Mutating a minibinder against a carboxypeptidase regulatory-like domain-containing protein

Target, possibly a single domain of the full protein: MSLTIMQGDQYAIPFVGKLNGEPLDLTKIERIEFVVGPLRKVYPGEVTTDEDGTFLFPLTQEETFAFKTSMLSGQVRVKFTGATKPEVIGLPTGFIRVLDSMSREVL

Starting binder, 76 residues: SRERVEALRRFLPELREAARDPRAWQRVVREMARVPEMREAALMAGIPPTDEGILEIGPPPELFIRMIEEELRELQ

Predicted starting complex, target first:
Amino acid sequence: MSLTIMQGDQYAIPFVGKLNGEPLDLTKIERIEFVVGPLRKVYPGEVTTDEDGTFLFPLTQEETFAFKTSMLSGQVRVKFTGATKPEVIGLPTGFIRVLDSMSREVL
Amino acid sequence: SRERVEALRRFLPELREAARDPRAWQRVVREMARVPEMREAALMAGIPPTDEGILEIGPPPELFIRMIEEELRELQ
């Protein structure tokens, strides 16, 4: 099971976070590291949130052209404020399926 | 496989019903994690495989449902 993108797509991968079934309290989050294939982006900053608290991992056209036409996997590590180590959650192999683009030009 | 198609068909209506209820969504996804054919899908929804099961990060419900629907179309 996977989310399919084309090489050259511009997209934001949405992630919803919960702790014990409740929405994450973002005021308790020091940092979240998102890894998707070869890309590493950090909340806050590179990864932003929408009005509902959904994390948005941005993909540029240049980044998606650089993906292999393959299945990508990833990892999420959350560091809570005051914690000595992050919590680690693995994203399964095949989370992102990348398809070849008919054009290699950035628009 | 046939077992995967049957599991996807079983869980899809439950996921659609639970899409706007976070407690129901969590219960359905954790039930999925106990079915071998659905364990990877449950991990993609953000349910860790451990008893800690405390922290979940994954695609929003509507996107997750679409990912399952697409797989069913491809397998059928």

In the starting model, the binder's second strand pairs with the target backbone at Val16, Lys18 and Asn20, and lays side chains on a hydrophobic patch that includes target Phe15, Val76, Val78 and Ile89. The binder's third and fourth helices gather around target Met1, with the third also reaching target Pro92 and Phe95. All structures and binding outcomes here are computational predictions, not measurements. Each variant is made from and compared with the reference, the best design so far.

The combination of L55K, E56I and F64L is predicted to bind worse than the starting design. In the reference, binder Leu55 lies against target Leu19, Val78, Glu87 and Ile89, binder Glu56 pairs with target Lys18, and binder Phe64 touches target Met1. The variant cannot be placed reliably. A charge on the hydrophobic patch is a plausible cause, but the three effects cannot be separated.

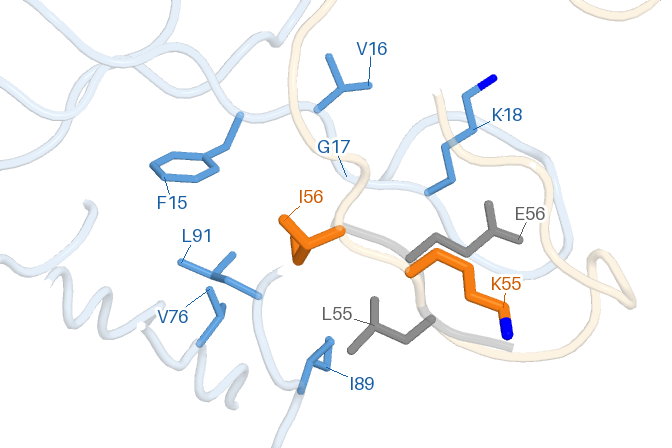
L55K and E56I near target Val16, Lys18 and Ile89, with old side chains in gray, new ones in orange and target residues in blue. Only one of the repeated predictions is pictured each time, with dashes for its possible hydrogen bonds; the text counts only contacts that most of the models share.

L63I, in the fourth helix, is predicted to be deleterious. Binder Leu63 rests on target Pro14, and the isoleucine variant has no dependable bound structure. Isoleucine branches next to the backbone, which may suit both the helix and this contact less well.

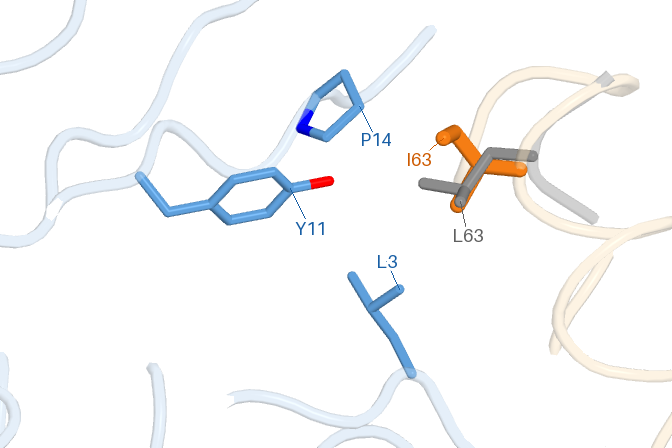
L63I beside target Leu3, Tyr11 and Pro14.

With E40H, I54P and I57V, the design is predicted to bind better and becomes the reference. Binder Glu40 lies against target Pro92, whereas His40 only grazes target Met1. Binder Pro54 keeps the backbone hydrogen bond to target Asn20 with less packing than isoleucine. Binder Val57 stays on target Phe15 and Val76 but loses Ile89 in this model. These lighter contacts do not explain the gain.

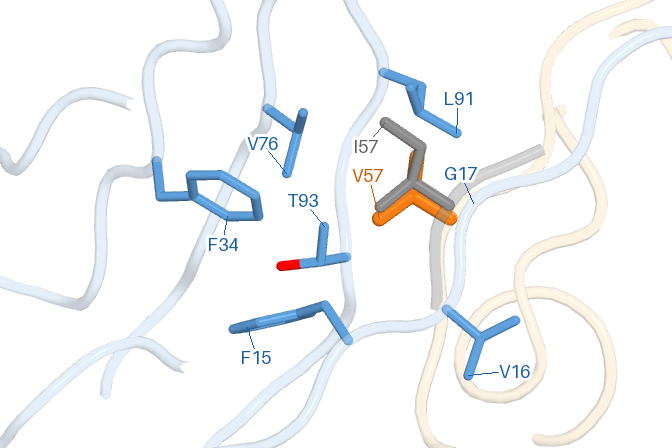
I57V among target Phe15, Phe34 and Val76.

L55R is predicted to bind much worse. The reference leucine sits among target Leu24, Val78 and Ile89, and no trustworthy complex emerges with arginine. Burying a long, charged side chain among these nonpolar groups is probably costly.

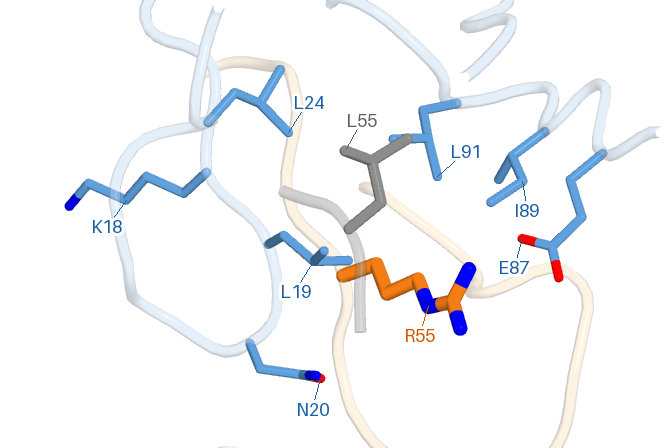
L55R with target Leu19, Leu24, Glu87 and Ile89.

Together, Q26R, L43Q and I68M are predicted to be strongly beneficial, and all three are carried forward. Binder Arg26 settles against target Gly21, which glutamine only brushes. Binder position 43 stays at the edge of target Pro92, and Met68 covers target Met1 as isoleucine does. Elsewhere, binder Pro54 gains target Glu87 and binder Leu55 gains target Val88, while binder Glu71 loses its hydrogen bond to the target Met1 backbone. The flexible methionine may fit better, but no single mutation can take the credit.

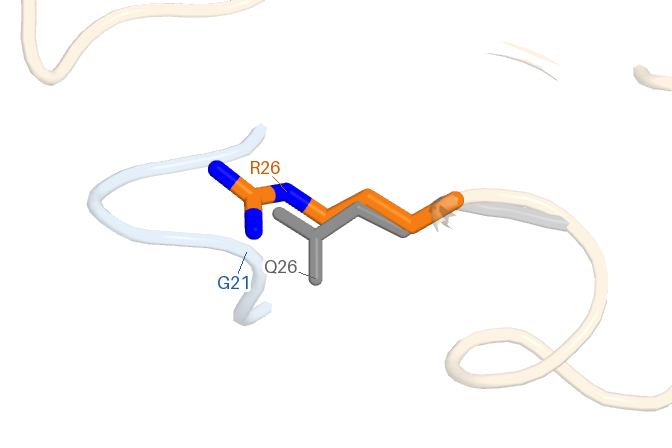
Q26R next to target Gly21.

Predicted binding is worse with L55F. Leucine contacts target Val78, Glu87, Val88 and Ile89; phenylalanine keeps Val78 and Ile89 but trades the others for Leu24 and Val76. Binder Pro54 also loses target Glu87. The ring appears to sit differently in the patch, suggesting that hydrophobicity alone is not enough.

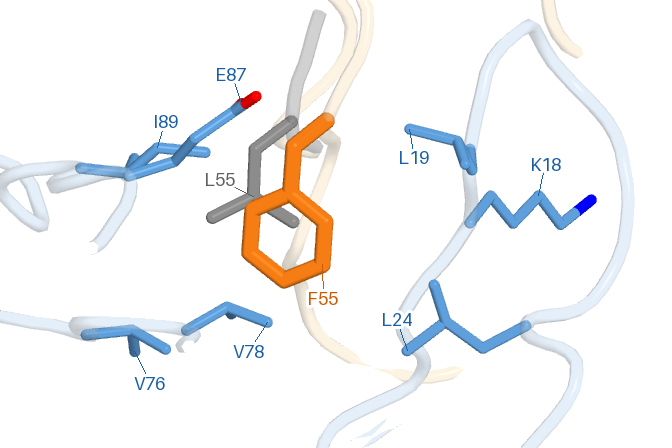
L55F among target Leu24, Val76, Val78 and Ile89.

L55I is predicted to be strongly deleterious. Isoleucine retains target Val78, Glu87 and Ile89 and exchanges Val88 for Phe80, while neighbouring binder Pro54 comes away from target Leu19 and Glu87. Since the two side chains are isomers, the likely problem is shape, with the earlier branch disturbing how the strand lies.

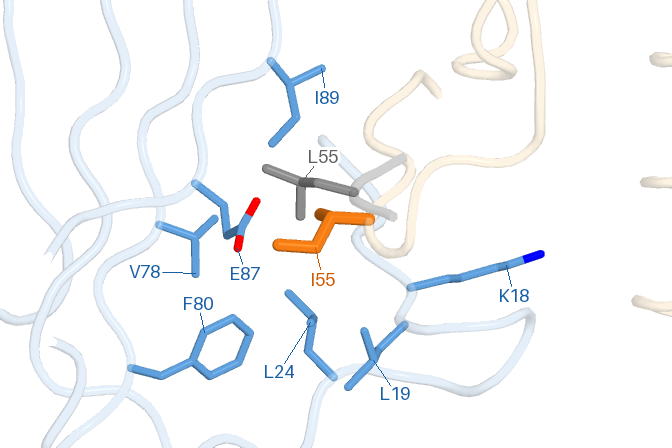
L55I among target Val78, Phe80, Glu87 and Ile89.

P48L, in the first strand, is predicted to bind better and joins the reference. Proline hardly reaches target Ile89, whereas leucine lies against both Ile89 and Glu87, plausibly extending the nonpolar cover over this target strand. Contacts also shift elsewhere: binder Pro22 gains target Lys18 and Gly21, and binder His40 gains target Pro92. Binder Arg26 gives up its packing against target Gly21, as does binder Pro54 against target Leu19 and Glu87.

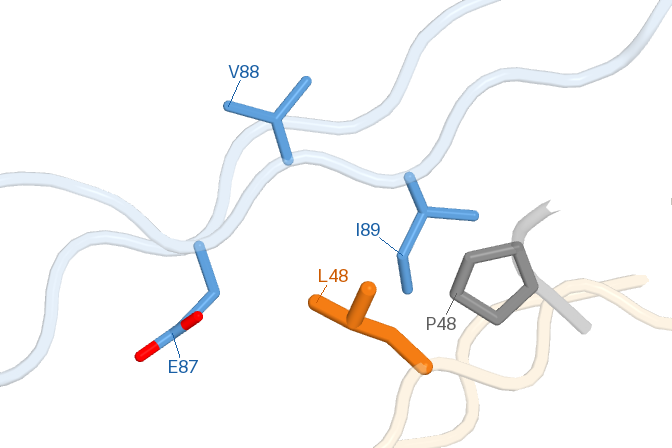
P48L near target Glu87, Val88 and Ile89, with the old binder superposed on the new pose.

The E56F variant is predicted to bind far worse. The backbone hydrogen bond to target Lys18 survives, but the side chain moves from that lysine to target Val16. Binder Pro22 loses target Lys18 and Gly21, and binder Gln43 loses target Pro92, although binder Glu52 picks up target Asn20 and Phe80. Glutamate probably complements the lysine's positive charge better than the ring does, though the modelled side-chain contact is packing and not a salt bridge.

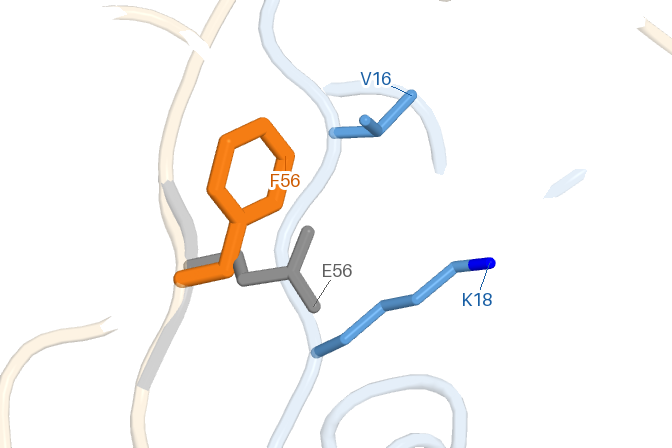
E56F beside target Val16 and Lys18.

Combining L55F, E71N and E74I is predicted to be highly deleterious. In the reference, binder Leu55 occupies the hydrophobic patch, binder Glu71 hydrogen-bonds to the backbone of target Met1, and binder Glu74 forms a salt bridge with target Arg97. The variant's placement is too uncertain to read contacts from. L55F is already unfavorable alone, and removing both carboxylates may add to the cost.

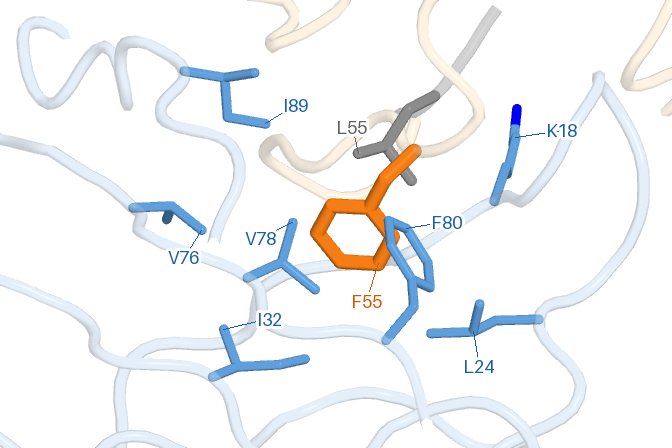
L55F with target Leu24, Val78, Phe80 and Ile89.

M67Y is predicted to bind much worse. Binder Met67 lies along target Met1, Ser2 and Leu3, and tyrosine yields no reliable docked structure. A rigid, bulky ring may be unable to follow the target's N-terminal segment as methionine does.

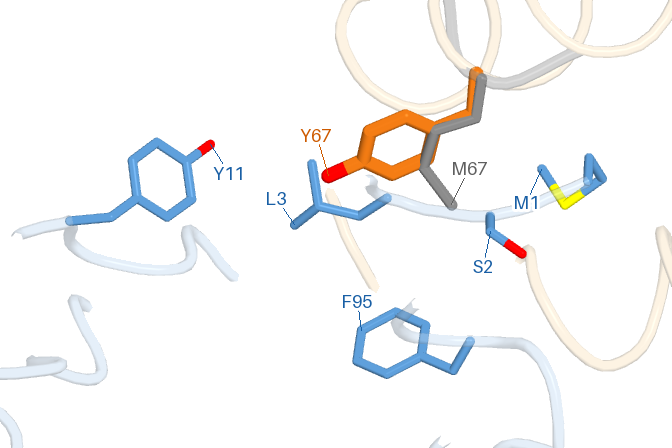
M67Y near target Met1, Ser2 and Leu3, with the variant superposed on the earlier design's pose.

For the loop mutation G46L, the prediction is far worse binding. Glycine skims target Ile89 and Leu91, while leucine makes firmer contact with Ile89. Binder Glu52 gains target Asn20 and Phe80, but binder Pro22 loses target Lys18 and binder Met44 loses target Gly94. The loop may need glycine's small size or backbone freedom; the contacts alone do not settle it.

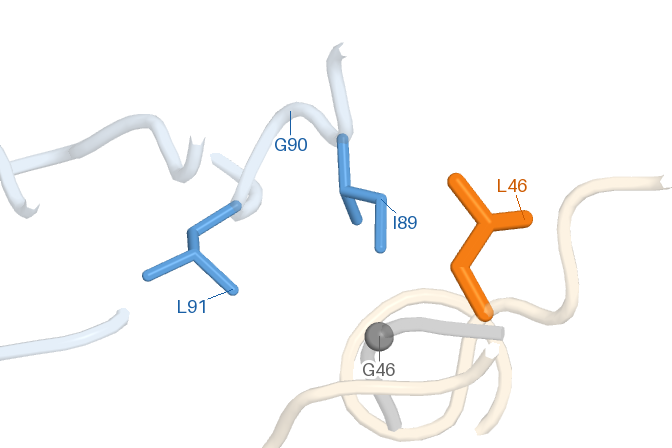
G46L beside target Ile89, Gly90 and Leu91.

R26T, in the second helix, is predicted to be beneficial and is kept. In the reference, binder Arg26 is only marginally in touch with target Asn20 and Gly21. Threonine makes no consistent target contact, and binder Thr50 loses target Glu87, so the contacts offer no explanation for the improvement.

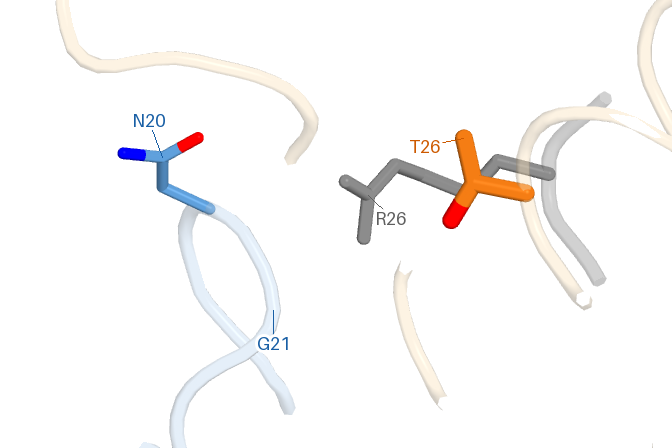
R26T with target Asn20 and Gly21.

A variant carrying L48G, P54L and L63A is predicted to bind much worse. Binder Gly48 loses target Glu87 and scarcely reaches Ile89, while binder Ala63 loses target Pro14 and scarcely reaches Leu3. Binder Leu54 maintains backbone pairing with target Asn20. The second helix trades packing for polar contacts, including a salt bridge from binder Arg23 to target Glu22, and binder His40 loses its hydrogen bond to target Thr93. Stripping the two leucines from the interface likely outweighs the polar gains, though neither mutation is tested alone.

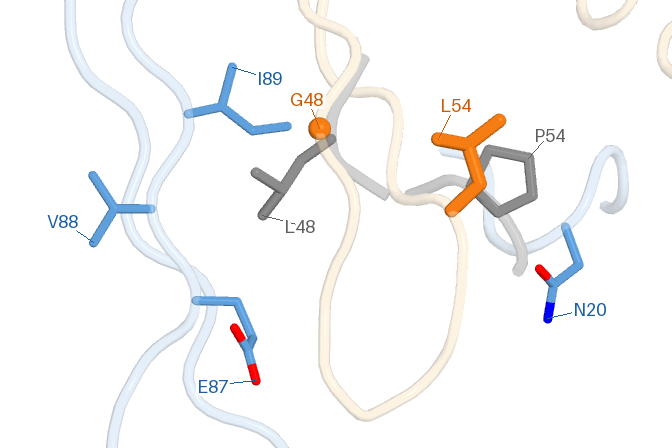
P54L and L48G near target Asn20, Glu87 and Ile89.

M68E is predicted to be strongly deleterious. Glutamate still touches target Met1, but binder Ala41, Met44 and Val57 lose target Met1, Gly94 and Phe34, respectively. A charge in the largely nonpolar cluster around target Met1 may unsettle the wider interface.

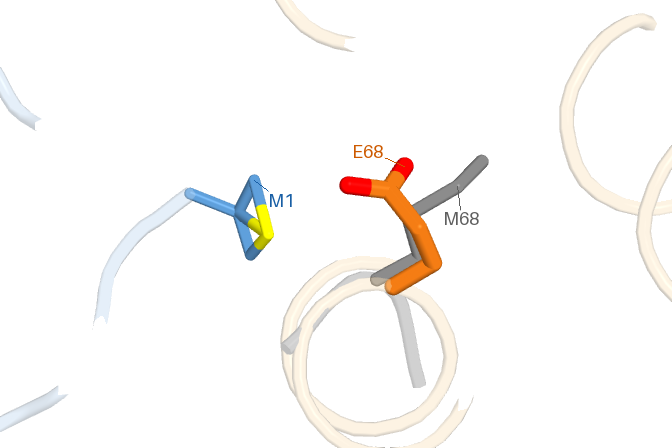
M68E beside target Met1.

A41S is predicted to be neutral, and the reference keeps alanine. Both side chains contact target Met1, so there seems to be room for a small hydroxyl with little to gain from it.

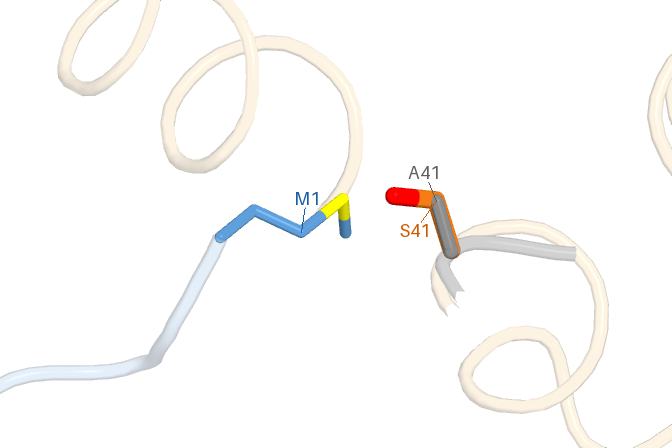
A41S next to target Met1.

With F64Y, predicted binding is about the same, and phenylalanine stays. Either ring rests on target Met1, suggesting that the shared aromatic surface provides the contact.

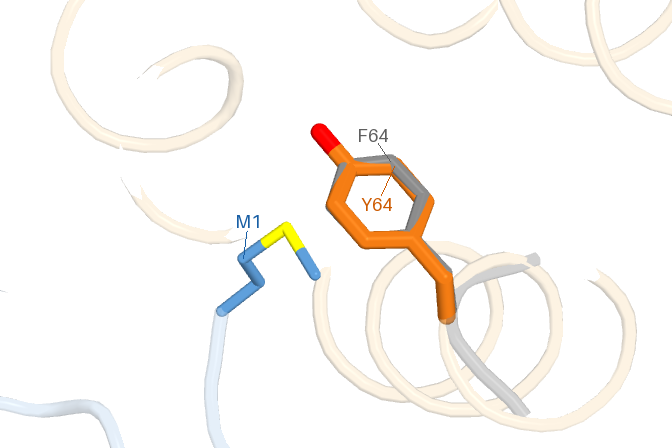
F64Y alongside target Met1.

L55V, P59L and M68N together are predicted to bind far worse. Binder Val55 keeps target Phe80 and Ile89 but lacks leucine's contacts with Leu19, Val78 and Glu87. Binder Leu59 touches target Phe95 as proline does, while binder Asn68 nearly leaves target Met1. Binder Met44 and Val57 lose target Gly94 and Phe34, respectively, and the salt bridge to target Arg97 disappears. Thinner packing at both hydrophobic sites is a reasonable explanation, although each mutation's share is unknown.

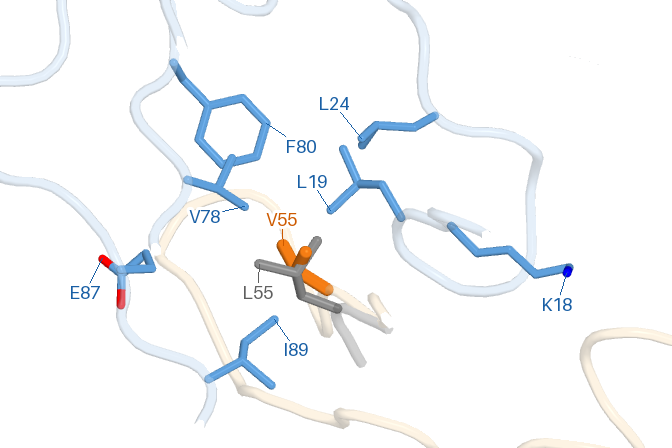
L55V among target Leu19, Val78, Phe80 and Ile89.

The best design overall is the reference established by R26T. It differs from the start by Q26T, E40H, L43Q, P48L, I54P, I57V and I68M, and is predicted to bind far better, with a confidently modelled interface.

Final binder: SRERVEALRRFLPELREAARDPRAWTRVVREMARVPEMRHAAQMAGILPTDEGPLEVGPPPELFIRMMEEELRELQ

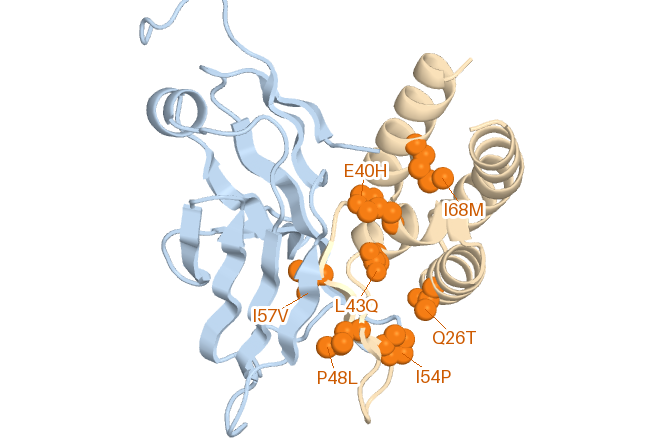
The whole final complex, with the target in pale blue, the binder in pale orange and side chains that differ from the start as orange spheres.

For this target, the predictions favor a binder strand whose positions 54, 56 and 58 pair with the backbone of target Asn20, Lys18 and Val16, supported by closely fitting aliphatic side chains. The clearest preference is for binder Leu55, against target Leu19, Val78, Phe80, Glu87 and Ile89; arginine, phenylalanine and even isoleucine each fare worse there. Leucine is also favored at binder position 48, over target Glu87 and Ile89, and at position 63, against target Leu3 and Pro14. Binder Val57 covers the patch around target Phe15, though its benefit is seen only in combination. Glutamate is preferred to phenylalanine at binder position 56, beside target Lys18, and glycine to leucine at loop position 46.

Around target Met1, the predictions favor a mostly nonpolar cradle: binder Met44, Met67 and Met68, with a small residue at 41 and an aromatic ring at 64. Binder Glu71 and Glu74 add polar contacts to the target Met1 backbone and Arg97, although their separate contributions are untested. An added hydroxyl is tolerated at binder position 41 or 64. The models argue against charge at binder positions 55 and 68, bulky replacements at 46, 56 and 67, and trimming the interface leucines.